# Side-chain swaps in a nanobody against a DUF3081 protein

The target was a DUF3081 domain-containing protein from Gammaproteobacteria.

Target sequence: MSLSQHLFVFNHVLSKGKKHDDKYHLDGLTAWHDIDGYTCYLGYRDLVMTLMFHGRFSYEYQDRIVYNDFNSLVMGIFRRLSSNSIVG

Starting nanobody, numbered sequentially like the target: EVQLVESGGGLVQAGGSLRLSCAASGSISNIFQQRWYRQAPGKQRELVASIFQAGVTIYVDSVKGRFTISRDNAENTLYLQMNSLKPEDTAVYYCWDFDYGEDFAYYWGQGTQVTVSS

Here is the predicted structure of the unmutated complex.
């Protein structure tokens, strides 16, 4: 799973998600950013992925099952959107 | 290989307006985020405004309501509309582009001077 795929999904959540409390929500994912947009976040349950300038990233989570579910969800969204774009 | 070229800077009196452009040369297909920065003499380069691929915009407090960032995807051009200019807006303005590709490329423009006289 590449950072590029996470950034793609982040933008999808920003574009199609419903905004609530300054966060964007779609398909169990939450996307938000800091006040200047320098740091971006992608969340799933208690997992928070921090997307940083220069392509760095980190995760905070309690449960590896949540981490695995998050990765599967992000990849699944990426594959569907890439397939729809080709078909589209 | 992408090159960013700013234009539209110049000398303007306080209260005036300028529109900055940042044209991209080369192939850009996967923009994540674009930004305008500025740097006044003797100061650090600071963020002015950001725009995400999704069209969501962010402004620093000092320019909210006066500046508008926008993008023309067909022309690969980023804009900064600057209204109600103040002498403290005097700076070199730089565009910045972050693309997500194999190597995560980001690019800086060379800058355009904006001078606001009182």
């Amino acid at each position: 799973m590449s950072l590029s795929q996470h950034l793609f999904v982040f933008n999808h959540v920003l574009s199609k998600g419903k905004k609530h409390d300054d966060k964007y929500h779609l398909d169990g994912l939450t996307a938000w950013h800091d006040i200047d947009g320098y740091t971006c976040y992608l969340g799933y349950r208690d997992l928070v992925m921090t997307l940083m300038f220069h392509g760095r990233f980190s995760y905070e989570y309690q449960d590896r099952i949540v981490y695995n579910d998050f990765n599967s969800l992000v990849m699944g969204i990426f594959r569907r959107l890439s397939s729809n774009s080709i078909v589209g | 290989e992408v090159q960013l070229v700013e234009s539209g800077g110049g000398l303007v009196q306080a209260g005036g307006s300028l529109r900055l452009s940042c044209a991209a040369s080369g192939s850009i297909s996967n923009i994540f985020q674009q930004r305008w920065y500025r740097q006044a003499p003797g100061k650090q380069r600071e963020l002015v405004a950001s725009i995400f691929q999704a069209g969501v915009t962010i402004y620093v407090d000092s320019v909210k309501g006066r500046f508008t960032i926008s993008r023309d995807n067909a022309e690969n051009t980023l804009y900064l509309q600057m209204n109600s200019l103040k002498p403290e807006d005097t700076a070199v303005y730089y565009c910045w582009d972050f693309d997500y590709g194999e190597d995560f490329a980001y690019y800086w423009g060379q800058g355009t001077q904006v001078t606001v006289s009182s």

All structures and binding effects described here were computed, so they are plausible estimates rather than measurements.

## Round 1: Ser50Glu/Phe52Tyr/Ala54Arg

In the nanobody's CDR2, Ser50 grazed the target's Asp36, Phe52 lay against its Phe10, Leu14, His33 and Cys40, and Ala54 met its Leu14 and Ser15. With Ser50Glu/Phe52Tyr/Ala54Arg introduced, predicted affinity fell far below that of the reference, the best design so far. No reliable binding arrangement emerged. Added bulk and polarity may have disrupted a largely nonpolar contact, although no swap could be singled out.

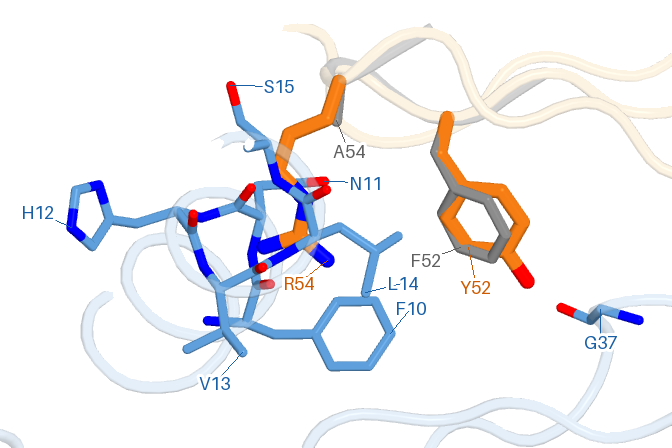
Phe52Tyr and Ala54Arg laid onto the reference pose near target Phe10, Leu14 and Ser15, with old side chains gray, new ones orange and target residues blue. Dashes in these pictures mark polar contacts in a single prediction; some don't hold up in repeat predictions, and the text doesn't count them.

## Round 2: Arg35Lys

Arg35 in CDR1 hydrogen-bonded to the target's Gly37 backbone and rested on its Tyr38. Arg35Lys brought essentially no change in predicted binding and was not retained. Lysine only brushed the target's Asp36, Gly37 and Tyr38, suggesting that arginine's hydrogen bond was dispensable.

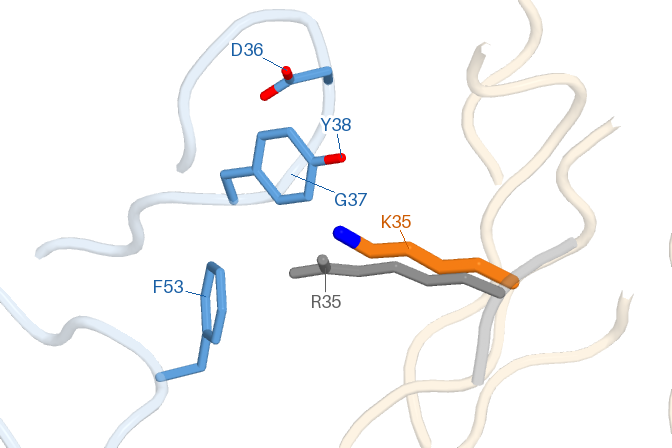
Arg35Lys beside target Asp36, Gly37 and Tyr38.

## Round 3: Phe32Trp/Phe52Gly

Phe32 in CDR1 contacted the target's Leu7, Phe10, Asn11 and Cys40, sharing Phe10 and Cys40 with the binder's Phe52. For Phe32Trp/Phe52Gly, computed affinity decreased sharply, and the complex could not be modelled with confidence. Enlarging one ring while deleting the other probably spoiled their joint fit.

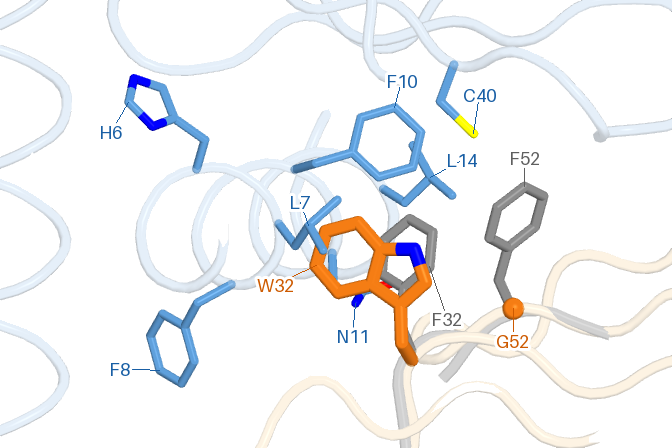
Phe32Trp and Phe52Gly laid onto the reference pose near target Leu7, Phe10, Leu14 and Cys40.

## Round 4: Phe32Gly/Tyr100Arg

Binder Phe32 and CDR3's Tyr100 both touched the target's helical Leu7, with Tyr100 also covering its Ser4 and Phe8. When Phe32Gly/Tyr100Arg was examined, the prediction was greatly reduced binding. Its placement was uncertain, plausibly because the helix had lost two aromatic partners at once.

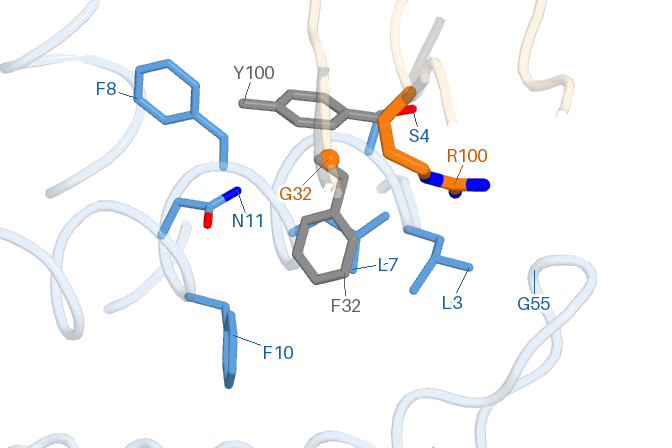
Phe32Gly and Tyr100Arg laid onto the reference pose near target Leu7, Phe8 and Phe10.

## Round 5: Ile58Ala

Ile58 in CDR2 pressed against the target's His33 and Asp36. The Ile58Ala variant was expected to bind more tightly and became the reference. Alanine kept only the Asp36 contact, while binder Arg35 shifted its hydrogen bond from the target's Gly37 backbone to that of Tyr38. A methyl group perhaps let this target loop settle more comfortably.

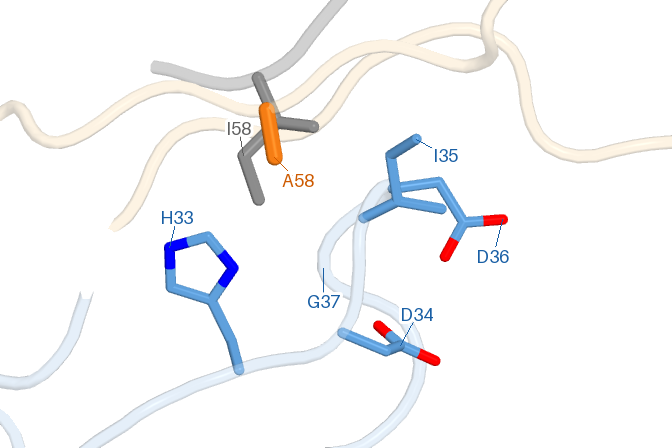
Ile58Ala beside target His33, Ile35 and Asp36.

## Round 6: Ile31Val/Arg35Phe/Tyr59Phe

Ile31 in CDR1 skimmed the target's Asn11, Arg35 bonded to its Tyr38, and Tyr59 in CDR2 lightly met its Ile35 and Asp36. On introducing Ile31Val/Arg35Phe/Tyr59Phe, predicted affinity held, and the reference stayed.

Val31 made no lasting contact, Phe35 reached target Phe53, and Phe59 formed a backbone-to-backbone hydrogen bond with target Ile35. The binder's Ala54 backbone bonded to target Asn11, but its Phe104 left target Leu3 and Ser4. Gains and losses may have cancelled.

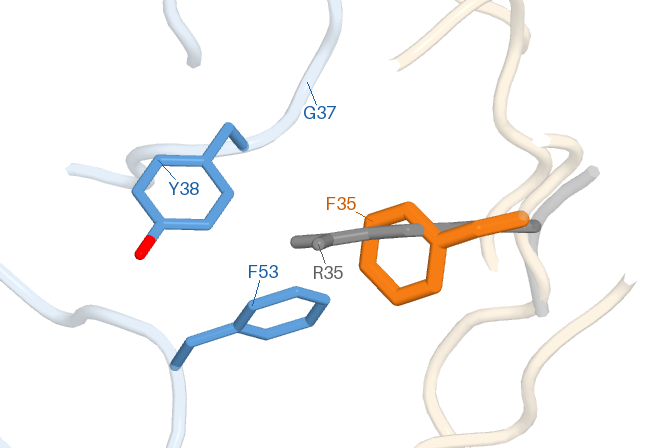
Arg35Phe near target Gly37, Tyr38 and Phe53.

## Round 7: Ile31Val/Val56Leu/Gly101Leu

Binder Ile31 and CDR3's Gly101 only grazed the target's Asn11 and Ser4, respectively, while Val56 in CDR2 sat against its Leu14 and Tyr24. Ile31Val/Val56Leu/Gly101Leu gave a worse predicted binder and was dropped. Leu56 kept valine's partners, but neither Val31 nor Leu101 touched the target consistently. Crowding at 56 or lost flexibility at 101 might have contributed, though the contacts did not settle this.

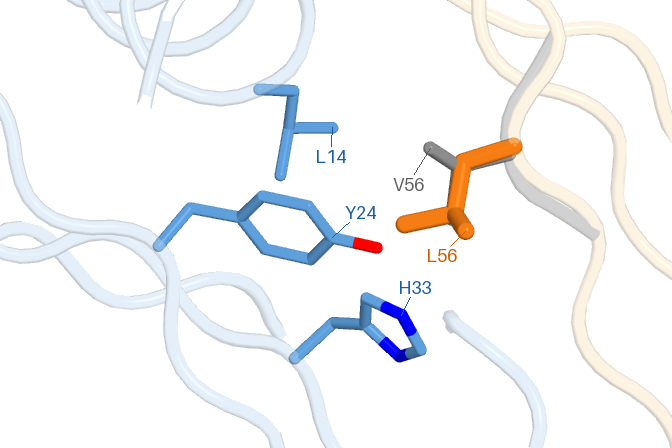
Val56Leu beside target Leu14, Tyr24 and His33.

## Round 8: Val56Trp

Binder Val56, lying against the target's Leu14 and Tyr24, was next swapped alone. For Val56Trp, computed affinity dropped far below the reference. No dependable complex was obtained, suggesting that this site had too little room for an indole ring.

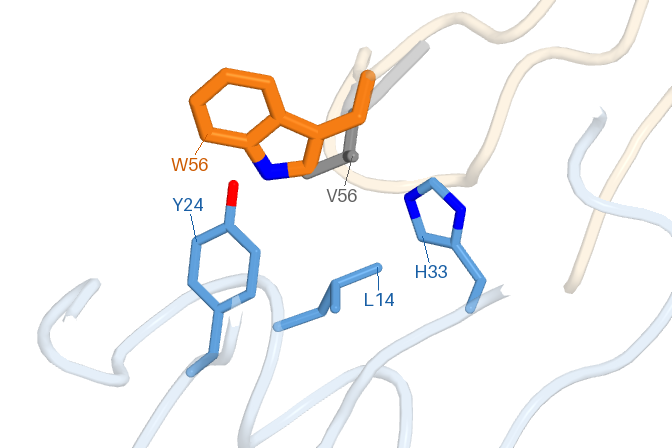
Val56Trp beside target Leu14, Tyr24 and His33.

## Round 9: Ala54Pro/Tyr59Phe

Binder Ala54 rested on the target's helical Leu14 and Ser15, and Tyr59 lightly touched its Ile35 and Asp36. Ala54Pro/Tyr59Phe was predicted to enhance binding, and both swaps were carried forward.

Pro54 lay against target Asn11 and Ser15, and Phe59 again formed the backbone bond with target Ile35. Additional hydrogen bonds, involving backbone atoms, linked binder Phe32 to target Asn11 and binder Tyr100 to target Ser4. Proline may have stiffened CDR2 favorably, but it was never tested alone.

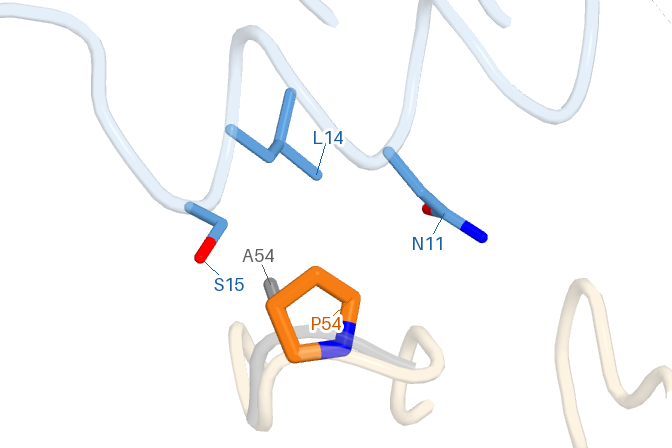
Ala54Pro beside target Asn11, Leu14 and Ser15.

## Round 10: Phe98Leu/Phe104Met/Tyr106Asp

In CDR3, Phe98 touched the target's Leu7, Phe104 covered its Leu3 and Ser4, and Tyr106 packed against and hydrogen-bonded to its His54. The Phe98Leu/Phe104Met/Tyr106Asp variant was expected to bind more tightly and became the reference.

Leu98 met target Phe53, Met104 spanned target Leu3, Ser4 and Leu7, and Asp106 scarcely reached target His54. The backbone hydrogen bond to target Ser4 passed from binder Tyr100 to Gly101. Flexible aliphatic chains possibly fitted this nonpolar surface better than rings, although the credit belonged to the set.

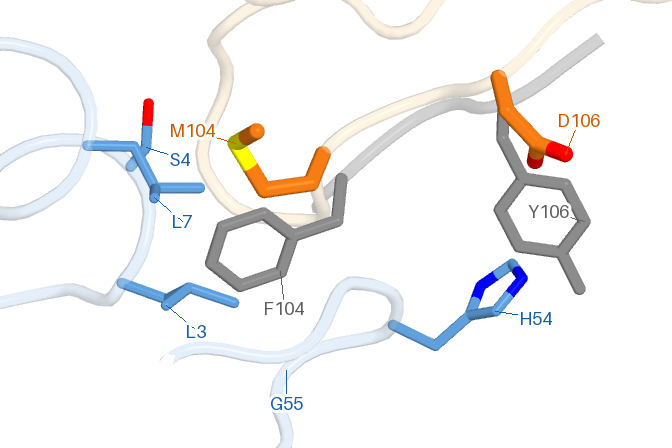
Phe104Met and Tyr106Asp near target Leu3, Ser4, Leu7 and His54.

## Round 11: Phe32Leu/Met104Phe

Binder Phe32 contacted the target's Leu7, Phe10, Asn11 and Cys40, and Met104 its Leu3, Ser4 and Leu7. With Phe32Leu/Met104Phe in place, predicted affinity fell steeply, and no convincing pose remained. Earlier designs had accommodated Phe104, so the lost ring at 32 was the likelier, though unproven, cause.

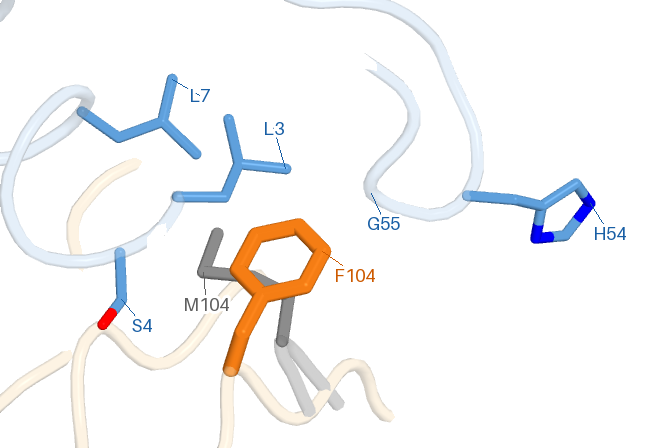
Met104Phe near target Leu3, Ser4 and Leu7.

## Round 12: Arg35Asn/Phe59Leu

Binder Arg35 leaned on the target's Tyr38 and bonded to its backbone, while Phe59 paired with the backbone of target Ile35. Arg35Asn/Phe59Leu yielded a much worse predicted binder, whose position could not be established. Since lysine and phenylalanine had been tolerated at 35, asparagine may have been too short, or the ring at 59 may have supported CDR2.

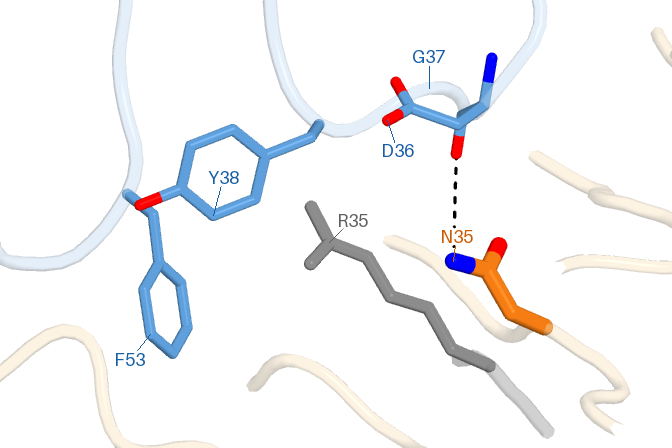
Arg35Asn near target Asp36, Gly37 and Tyr38.

## Round 13: Phe52His/Pro54Arg

Binder Phe52 occupied the patch formed by the target's Phe10, Leu14, His33 and Cys40, and Pro54 touched its Asn11 and Ser15. For Phe52His/Pro54Arg, computed affinity decreased greatly, with no trustworthy docking arrangement. As in round 1, a more polar ring accompanied arginine at 54, and either could have disturbed the packing.

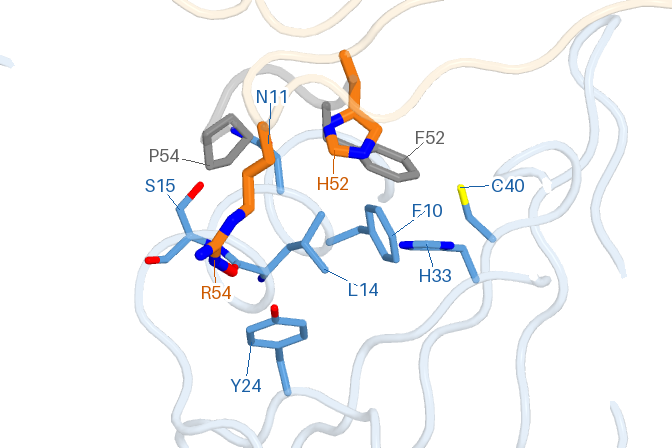
Phe52His and Pro54Arg near target Phe10, Asn11, Leu14 and Ser15.

## Round 14: Ala58Glu

Binder Ala58 sat against the target's Asp36. Examined alone, Ala58Glu was predicted to reduce binding severely. Glutamate touched target His33, Ile35 and Asp36, but binder Arg35 and Phe59 lost their hydrogen bonds to that loop's backbone, and framework Leu47 lost contact with target Tyr38. Extra bulk and a negative charge beside Asp36 probably pushed the loop away.

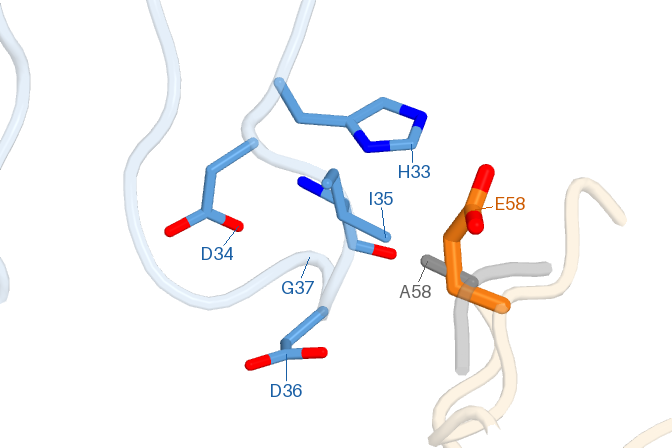
Ala58Glu beside target His33, Ile35 and Asp36.

## Round 15: Ala58Gly/Phe59Tyr/Met104Phe

Binder Ala58 and Phe59 engaged the target's Asp36 and Ile35, respectively, while Met104 covered its Leu3, Ser4 and Leu7. The Ala58Gly/Phe59Tyr/Met104Phe variant was expected to bind far less tightly.

Gly58 merely skimmed the target loop, Tyr59 kept the backbone bond, and Phe104 met target Leu3, Leu7 and Gly55. Target Phe53 exchanged binder Trp96 for Phe32, while binder Phe52 and Val56 gained target Gly37 and His33, respectively. Losing the methyl at 58 may have unsettled the interface, but two reversions accompanied it.

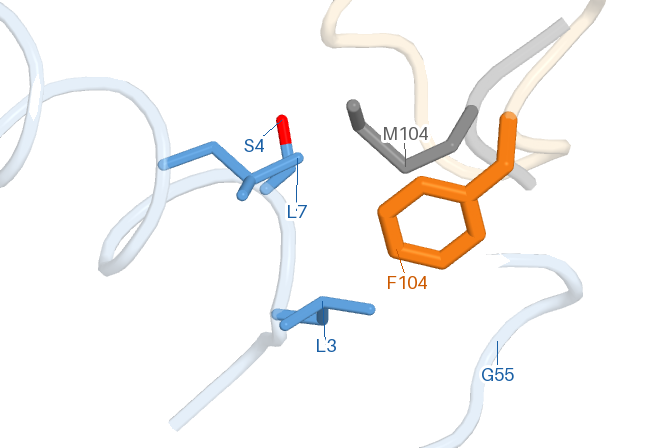
Met104Phe near target Leu3, Leu7 and Gly55.

## Round 16: Gln53Glu/Asp106Glu

Gln53 in CDR2 and Asp106 in CDR3 made only glancing contact with the target's Asn11 and His54, respectively. When Gln53Glu/Asp106Glu was introduced, predicted affinity held, and the reference stayed. Both glutamates remained peripheral, which probably explained the tolerance. Glu106 also brushed target Phe53, and binder Arg35 regained its bond to the target's Gly37 backbone.

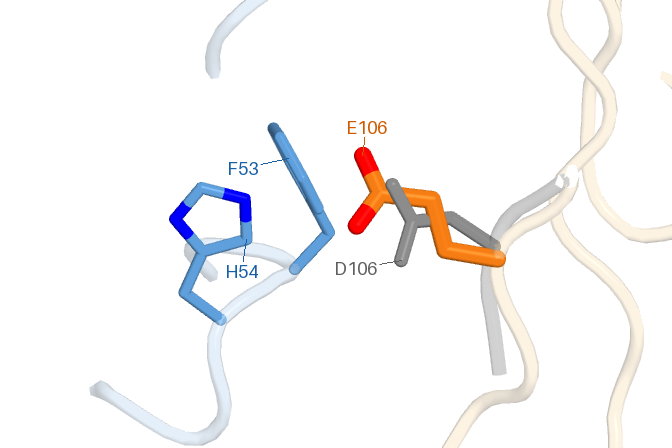
Asp106Glu near target Phe53 and His54.

## The resulting design and the target's preferences

The best design, from round 10, carried Ala54Pro/Ile58Ala/Tyr59Phe/Phe98Leu/Phe104Met/Tyr106Asp. It was predicted to bind far better than the starting nanobody, with a confidently modelled interface.

Final sequence: EVQLVESGGGLVQAGGSLRLSCAASGSISNIFQQRWYRQAPGKQRELVASIFQPGVTAFVDSVKGRFTISRDNAENTLYLQMNSLKPEDTAVYYCWDLDYGEDMADYWGQGTQVTVSS

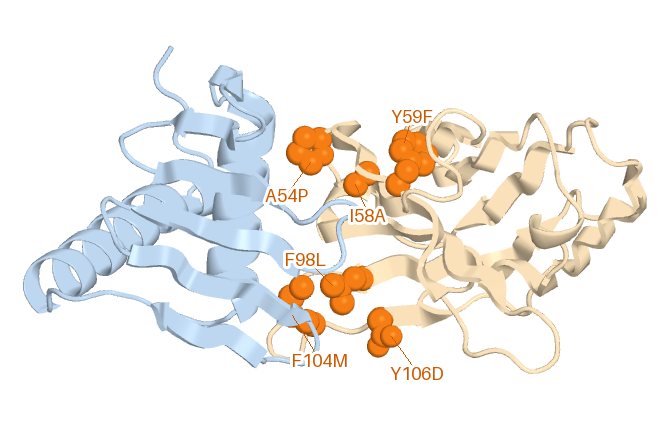
The final complex, with the target pale blue, the binder pale orange and side chains differing from the start as orange spheres.

The predictions favored phenylalanine at binder positions 32 and 52, covering the target's Leu7, Phe10, Leu14 and Cys40. Every variant replacing either fared far worse, although each included other swaps. Along the same helix, they favored compact residues at 54 and 56, here proline and valine. In CDR3, the preferred combination placed Tyr100 and Met104 against the helix, Gly101 by target Ser4, and Trp96 and Leu98 against target Phe53.

At the target's Ile35–Tyr38 loop, the predictions favored alanine at binder position 58, a ring at 59 and a sizeable side chain at 35, accompanied by hydrogen bonds to the loop's backbone. Peripheral binder positions 53 and 106 accepted acidic residues. The clearest features to avoid were tryptophan at 56 and glutamate at 58, with weaker evidence, from combined swaps, against arginine at 54 and glycine at 58.